The target is a DUF4296 domain-containing protein from Ekhidna, possibly a single domain of it.

Target sequence: MRSIFLTVLVIVCSCTGSNVPEDLINREKMVKVMTEIHLLESKISNLYLADGDSIQVVYDHYEKLLFQDLGITQDQYERSFNYYVDNPNEFEKIYTTVVDSLMEKEKRFK

Starting minibinder: DKSEKVKKLFKIAKKMISKIVKIYKKTGNKAAFYELLKYLRDILFPAVILLFQEEEEKEEEEEEQ

Predicted starting complex, target first:
Amino acid sequence: MRSIFLTVLVIVCSCTGSNVPEDLINREKMVKVMTEIHLLESKISNLYLADGDSIQVVYDHYEKLLFQDLGITQDQYERSFNYYVDNPNEFEKIYTTVVDSLMEKEKRFK
Amino acid sequence: DKSEKVKKLFKIAKKMISKIVKIYKKTGNKAAFYELLKYLRDILFPAVILLFQEEEEKEEEEEEQ
């Protein structure tokens, strides 16, 4: 089975590490952003396409629209994500809340 | 019940998050942390999608009756 999910985890090796990004997405907004990304990935993965490259193009298109709607950039998201990974207690709180948010949005579709 | 299956999957996902973070804090291995996060996303996404599909099929059967 070919993975149709694009893992947008770009590991940026920062020699200066531990610095807070100037445009850090705060925890509350980060939860919202990650929740929306997980929902998008789930919707795109639900497409039954014979061509995995077509799924990637569709995902990239809607991801750009999602970032525009949220008022952030991909670079900003990636830097914020890496910052929280370097702060694992904060990352755990954020991601646990993301899962709770996904569960709540699933119920609302009903 | 399919609602309970969804709840179980989300509960499993939260337990995996805690375990993955605990391993990361113990080992300091950031590359392994990212690999485990990828595994979580590969499990969480397909499981949620399957449950959405099952719920849609159930609703269609009820409407046809």
């Amino acid at each position: 089975m070919r993975s149709i999910f694009l893992t947008v985890l770009v590991i940026v090796c920062s020699c200066t590490g531990s610095n807070v990004p100037e445009d850090l997405i705060n925890r509350e907004k980060m939860v919202k952003v990650m929740t929306e990304i997980h929902l998008l990935e789930s919707k795109i993965s639900n497409l039954y396409l014979a061509d995995g490259d077509s799924i990637q193009v569709v995902y990239d298109h809607y991801e750009k629209l999602l970032f525009q709607d949220l008022g952030i950039t991909q670079d900003q998201y990636e830097r914020s994500f890496n910052y929280y990974v370097d702060n694992p207690n904060e990352f755990e709180k954020i991601y646990t809340t993301v899962v709770d948010s996904l569960m709540e949005k699933e119920k609302r579709f009903k | 019940d399919k609602s309970e299956k969804v709840k179980k999957l989300f509960k499993i996902a939260k337990k995996m998050i805690s375990k993955i973070v605990k391993i990361y804090k113990k080992t300091g291995n950031k590359a392994a942390f990212y690999e485990l996060l990828k595994y979580l996303r590969d499990i969480l996404f397909p499981a949620v999608i399957l449950l959405f599909q099952e719920e849609e099929e159930k609703e269609e059967e009820e409407e046809e009756q």

All structures here are computed, and every statement about binding rests on a prediction rather than a measurement.

## Mutant 1: K30L/F33R

On the binder's second helix, K30 forms a salt bridge with target D86 and touches V85, while F33 rests against target V85 and F91. Swapping both is predicted to diminish binding sharply. No reliable bound arrangement emerges, but losing an ion pair and pushing a charge into a hydrophobic patch could each be costly. The starting design remains the current lead.

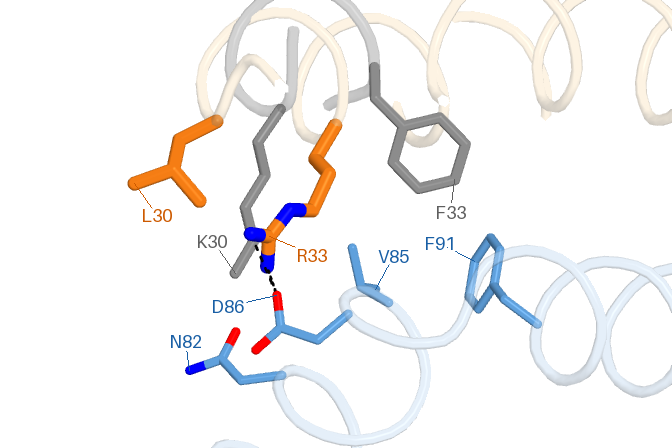
K30L/F33R near target V85, D86 and F91, with old side chains gray, new ones orange and target residues blue. In every panel, a dashed line is a polar contact in that particular model; the text follows the consensus of the predictions, so the two can differ.

## Mutant 2: K15A/F45K

Binder K15, on the first helix, has no stable contact, whereas F45, on the second, lies against target H38 and E41. Predicted affinity is higher, and this mutant becomes the current lead. A15 also stays clear of the target, while K45 touches target E41 and makes a backbone hydrogen bond with S42. Lysine may suit this polar, acidic spot better, though neither swap is tested alone.

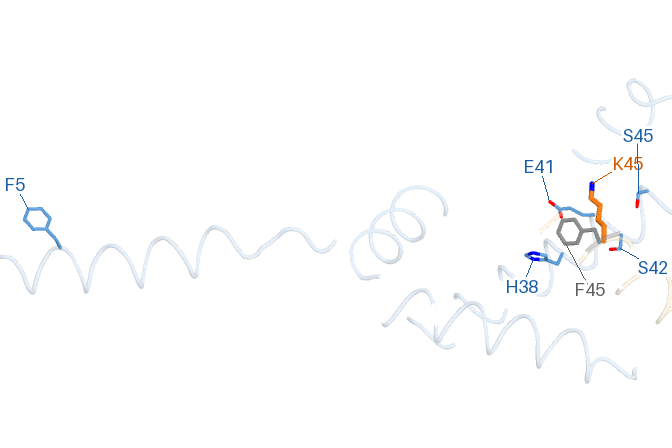
F45K beside target H38, E41 and S42.

## Mutant 3: L40W/K45R

Binder L40 touches target Y95, and K45 meets target E41 and S42. The mutant is predicted to bind worse than the current lead. W40 additionally reaches target V99, but R45 only grazes S42 and S45. Binder I17 and L44 lose contacts as the first helix gains some with target E106, suggesting that the bulky indole shifts the fit.

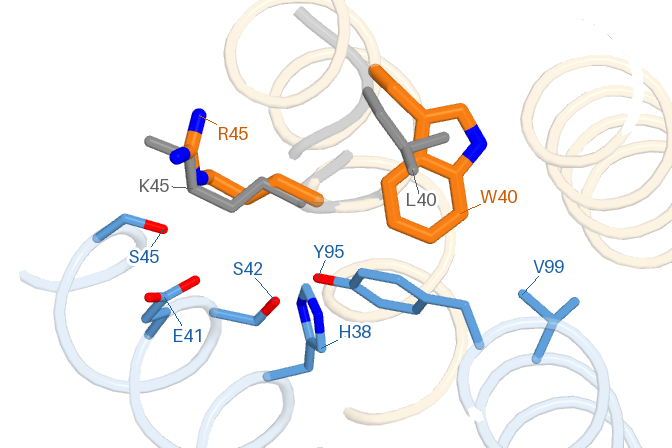
L40W/K45R with target E41, S42, Y95 and V99.

## Mutant 4: K45R/F52Y

Here the swap at K45 accompanies one at F52, which covers target L39, S42 and K43. Predicted affinity is essentially unchanged, and the current lead stays. R45 keeps the backbone hydrogen bond and touches target S45, while Y52 contacts target E106 instead. Arginine thus seems tolerable, making L40W the likelier liability in mutant 3.

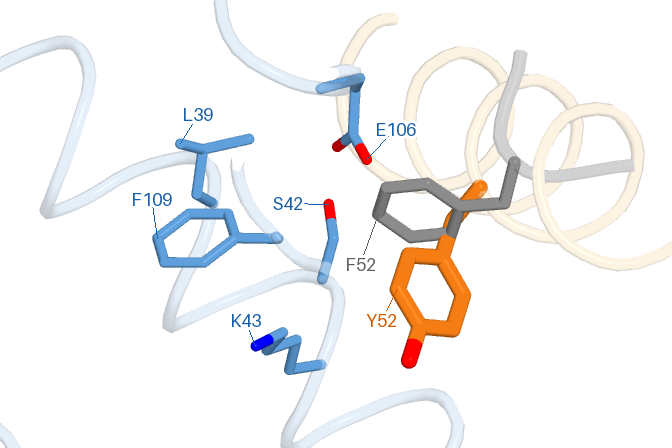
F52Y among target L39, S42, K43 and E106.

## Mutant 5: F10V/V48A

Binder F10 sits against target V99, L102 and M103, and V48 against target S42 and L102. Shrinking both is predicted to diminish binding. V10 retains the other two contacts, but neither new residue reaches L102. The smaller side chains probably leave this hydrophobic surface poorly covered.

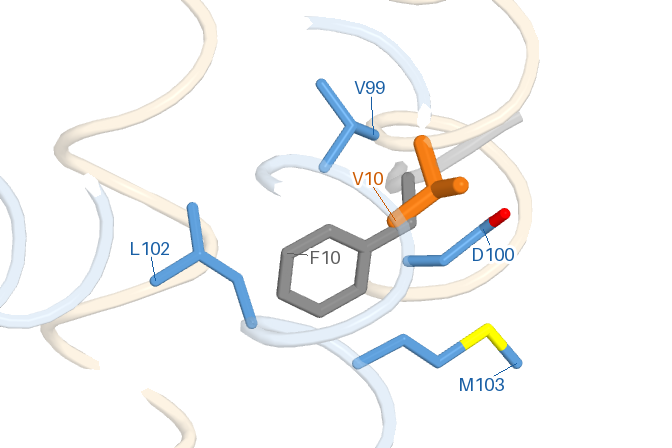
F10V facing target V99, L102 and M103.

## Mutant 6: I17V/L44S

Binder I17 contacts target E92 and Y95, and L44 contacts target H38 and V99. Predicted affinity is much lower. V17 keeps only Y95, S44 merely brushes H38, and binder K45 loses its hydrogen bond. Removing nonpolar bulk from both helices likely hollows out the middle of the interface.

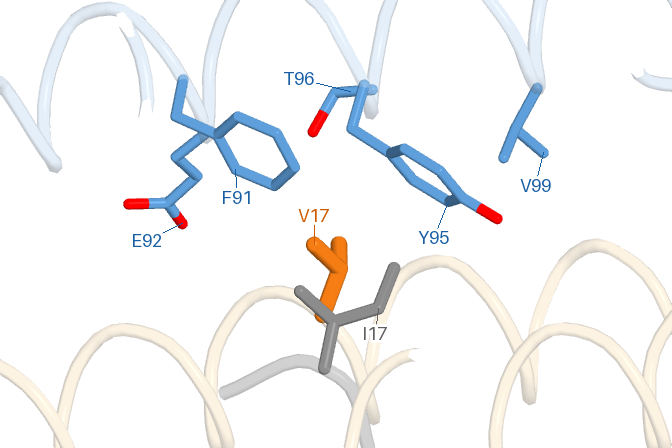
I17V near target E92 and Y95.

## Mutant 7: V6T/F10L

Early in the first helix, V6 has no lasting contact, while F10 covers target V99, L102 and M103. The pair is predicted to boost binding and is carried forward as the current lead. L10 keeps all three partners. Binder S3, T6 and K7 now engage target E106, and K11 reaches M103, although K14 and L44 leave V99. Leucine may let the helix settle closer while still covering the patch, but threonine's share cannot be separated.

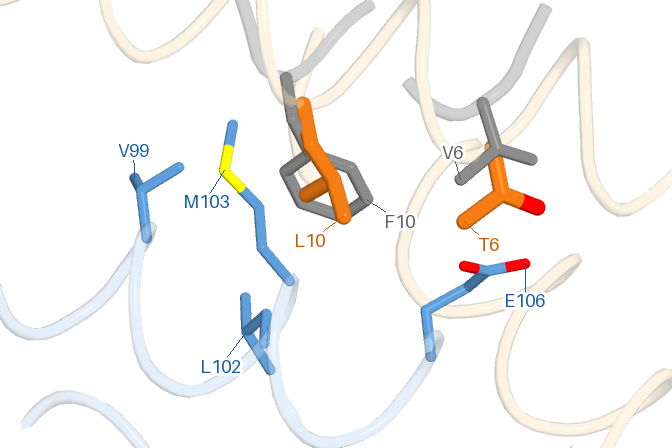
V6T/F10L alongside target V99, L102, M103 and E106.

## Mutant 8: K7L/F33W

Binder K7 touches target E106, close to the like charge of K110, and F33 meets target V85 and F91. This mutant is predicted to bind worse than the current lead. L7 contacts target M103 and E106. W33 gains a hydrogen bond to the backbone of target V85 while binder Y24 loses its own, so the larger ring may simply displace a useful neighbor.

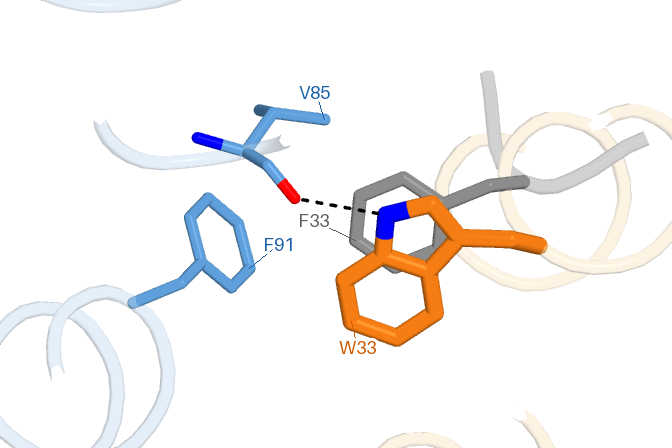
F33W against target V85 and F91.

## Mutant 9: V21I/L51Y

Binder V21 rests on target P88 and E92, while L51, late in the second helix, nestles among target L102, K105, E106 and F109. Predicted affinity is far lower. I21 preserves both contacts, but Y51 keeps only K105. The rigid ring probably cannot occupy the space that leucine fills.

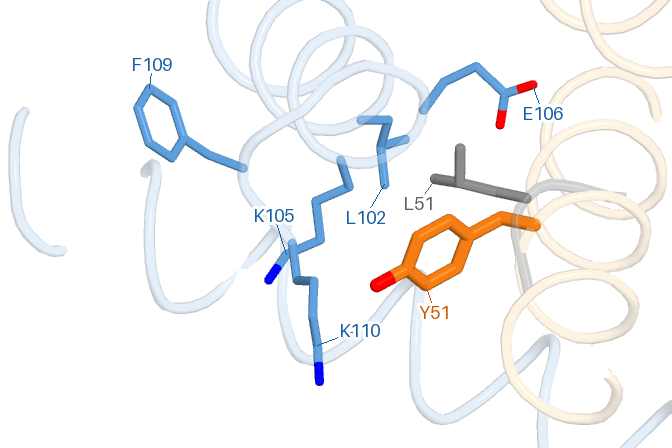
L51Y near target L102, K105, E106 and F109.

## Mutant 10: T6I/L51A

Binder T6 lies against target E106, which is also one of L51's four partners. These swaps are predicted to diminish binding. I6 still touches E106, whereas A51 reaches only target F109. Alanine seems too short for the site, although losing threonine's hydroxyl may also matter.

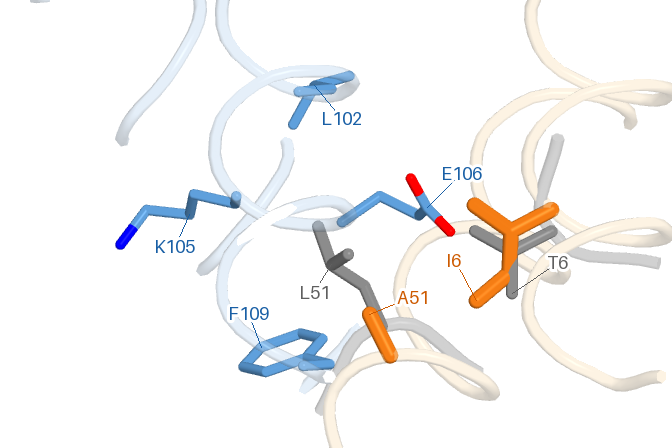
T6I/L51A with target L102, K105, E106 and F109.

## Mutant 11: K14A/R41M

Binder K14 forms a salt bridge with target D100 and touches T96 and M103, while R41 pairs with target E41. The mutant is predicted to bind much worse. Both replacements make only glancing contacts, and both salt bridges disappear. Charge pairing likely matters here, though the loss cannot be divided between the two sites.

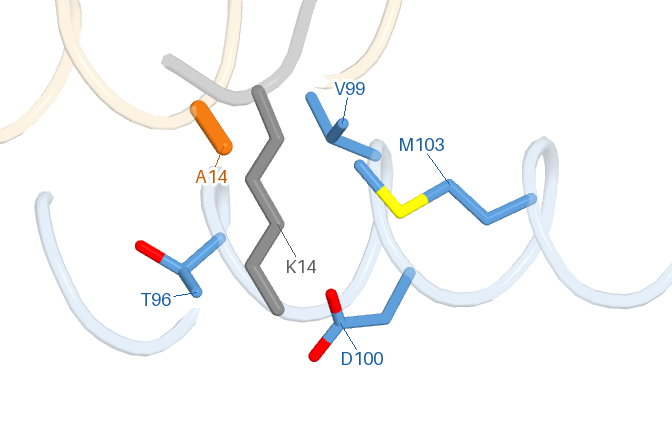
K14A opposite target T96, D100 and M103.

## Mutant 12: K7E/L51E

Binder K7 and L51 both touch target E106, with L51 also meeting L102, K105 and F109. With glutamate at both positions, predicted affinity is much lower. E7 skims target M103 and K107, and E51 retains only E106. Added negative charge beside that glutamate probably compounds the loss of hydrophobic contact.

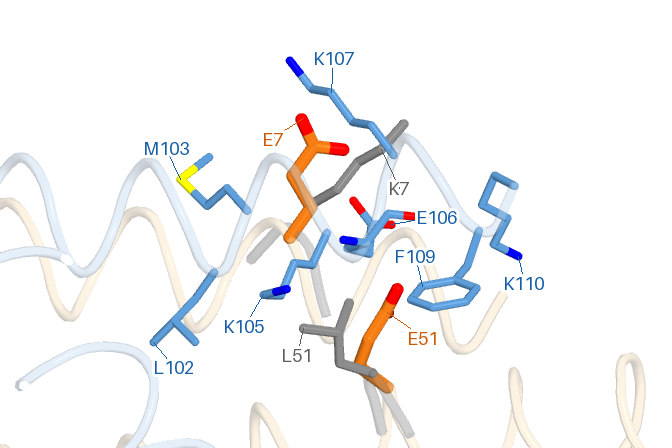
K7E/L51E around target L102, E106 and F109.

## Mutant 13: S3L/K25F

At opposite ends of the first helix, S3 hydrogen-bonds to target E106, and K25 to target N89 while touching P88. Replacing them is predicted to diminish binding greatly. L3 and F25 touch the same partners but cannot form those bonds, and binder Y24 loses its bond to target V85. Nonpolar contact appears a poor substitute for these polar anchors.

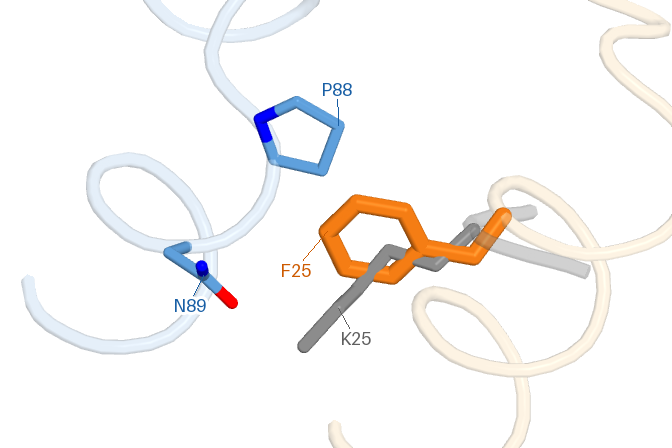
K25F beside target P88 and N89.

## Mutant 14: V21I/E55Q

Binder V21 contacts target P88 and E92, and E55 forms a salt bridge with target K105 while touching F109. The mutant is predicted to bind about as well as the current lead, which is retained. I21 keeps its partners, and Q55 keeps F109 but loses the bridge. That ion pair looks dispensable, and the apparent tolerance of isoleucine points to L51Y as the problem in mutant 9.

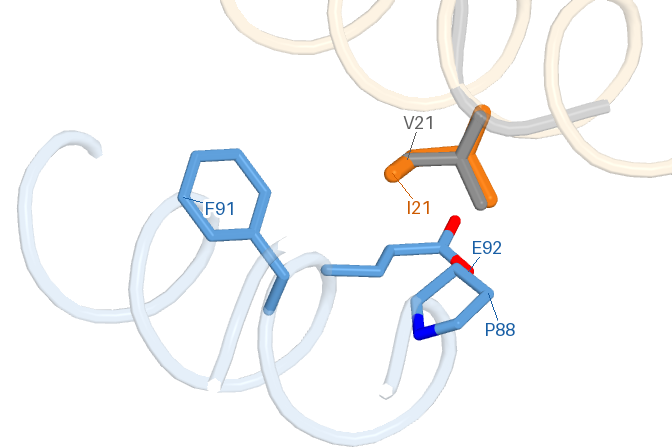
V21I next to target P88 and E92.

## Mutant 15: Y34P/E55R

Binder Y34 lies over target F81 and V85, and E55 meets target K105 and F109. Predicted affinity is far lower. R55 still touches F109, but P34 makes no stable contact, and binder Y24 lets go of V85. Proline removes a ring and probably distorts the helix, while arginine may be repelled by K105.

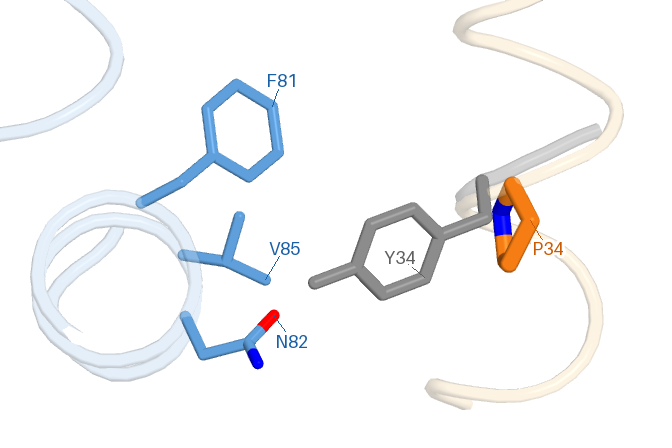
Y34P near target F81 and V85.

## Mutant 16: V48L/E54W

Binder V48 fits against target L39, S42 and L102, while E54 touches target F109 and the similarly charged E106. The mutant is predicted to bind worse. L48 adds target H38, W54 keeps only F109, and binder K45 loses its hydrogen bond to S42. Extra bulk may shift the helix, but the contacts do not settle the cause.

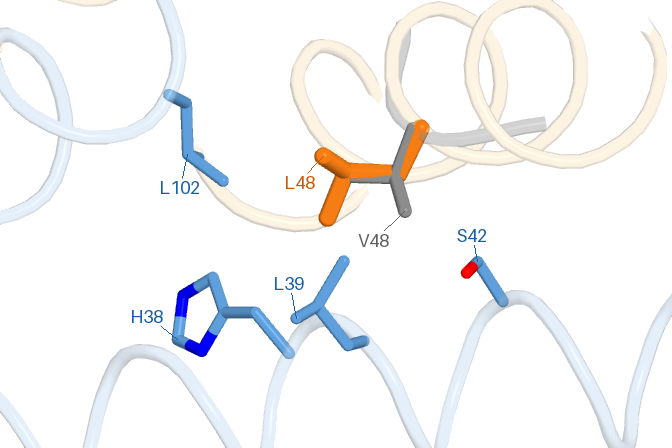
V48L among target H38, L39, S42 and L102.

## What the predictions favor

The best design is mutant 7, which carries V6T/F10L/K15A/F45K and is predicted to bind much better than the starting design.

Final sequence: DKSEKTKKLLKIAKAMISKIVKIYKKTGNKAAFYELLKYLRDILKPAVILLFQEEEEKEEEEEEQ

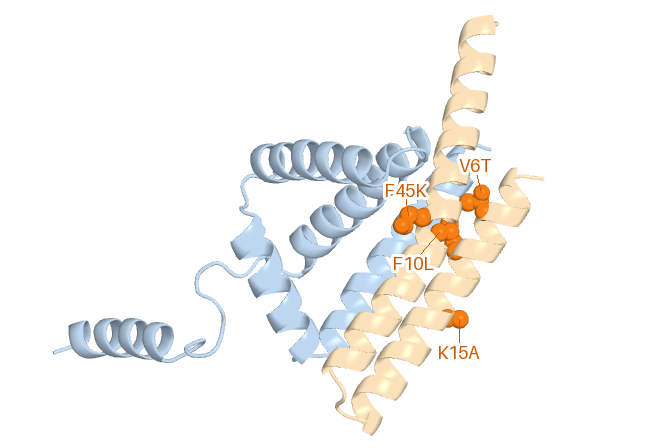
The final complex, with the target pale blue, the binder pale orange and side chains that differ from the start as orange spheres.

Because swaps come in pairs, preferences at single positions are inferences. The predictions favor well-fitted hydrophobic side chains along both binder helices. L10 and V48 cover the target's L102 region, I17, L40 and L44 surround target Y95, and L51 fills the site between target L102 and F109. Binder F33 and Y34 supply rings for target F81, V85 and F91.

Around this core, the favored design pairs binder K14, K30 and R41 with target D100, D86 and E41. Binder S3, Y24 and K25 hydrogen-bond to target E106, V85 and N89, and position 45 accepts lysine or arginine. Positions 21, 52 and 55 appear to tolerate conservative swaps.

The predictions argue against trimming the core to alanine or serine, adding bulk at 33, 40 or 51, and replacing polar anchors with nonpolar groups. They also disfavor charge at 33, proline at 34 and further acidic residues beside target E106.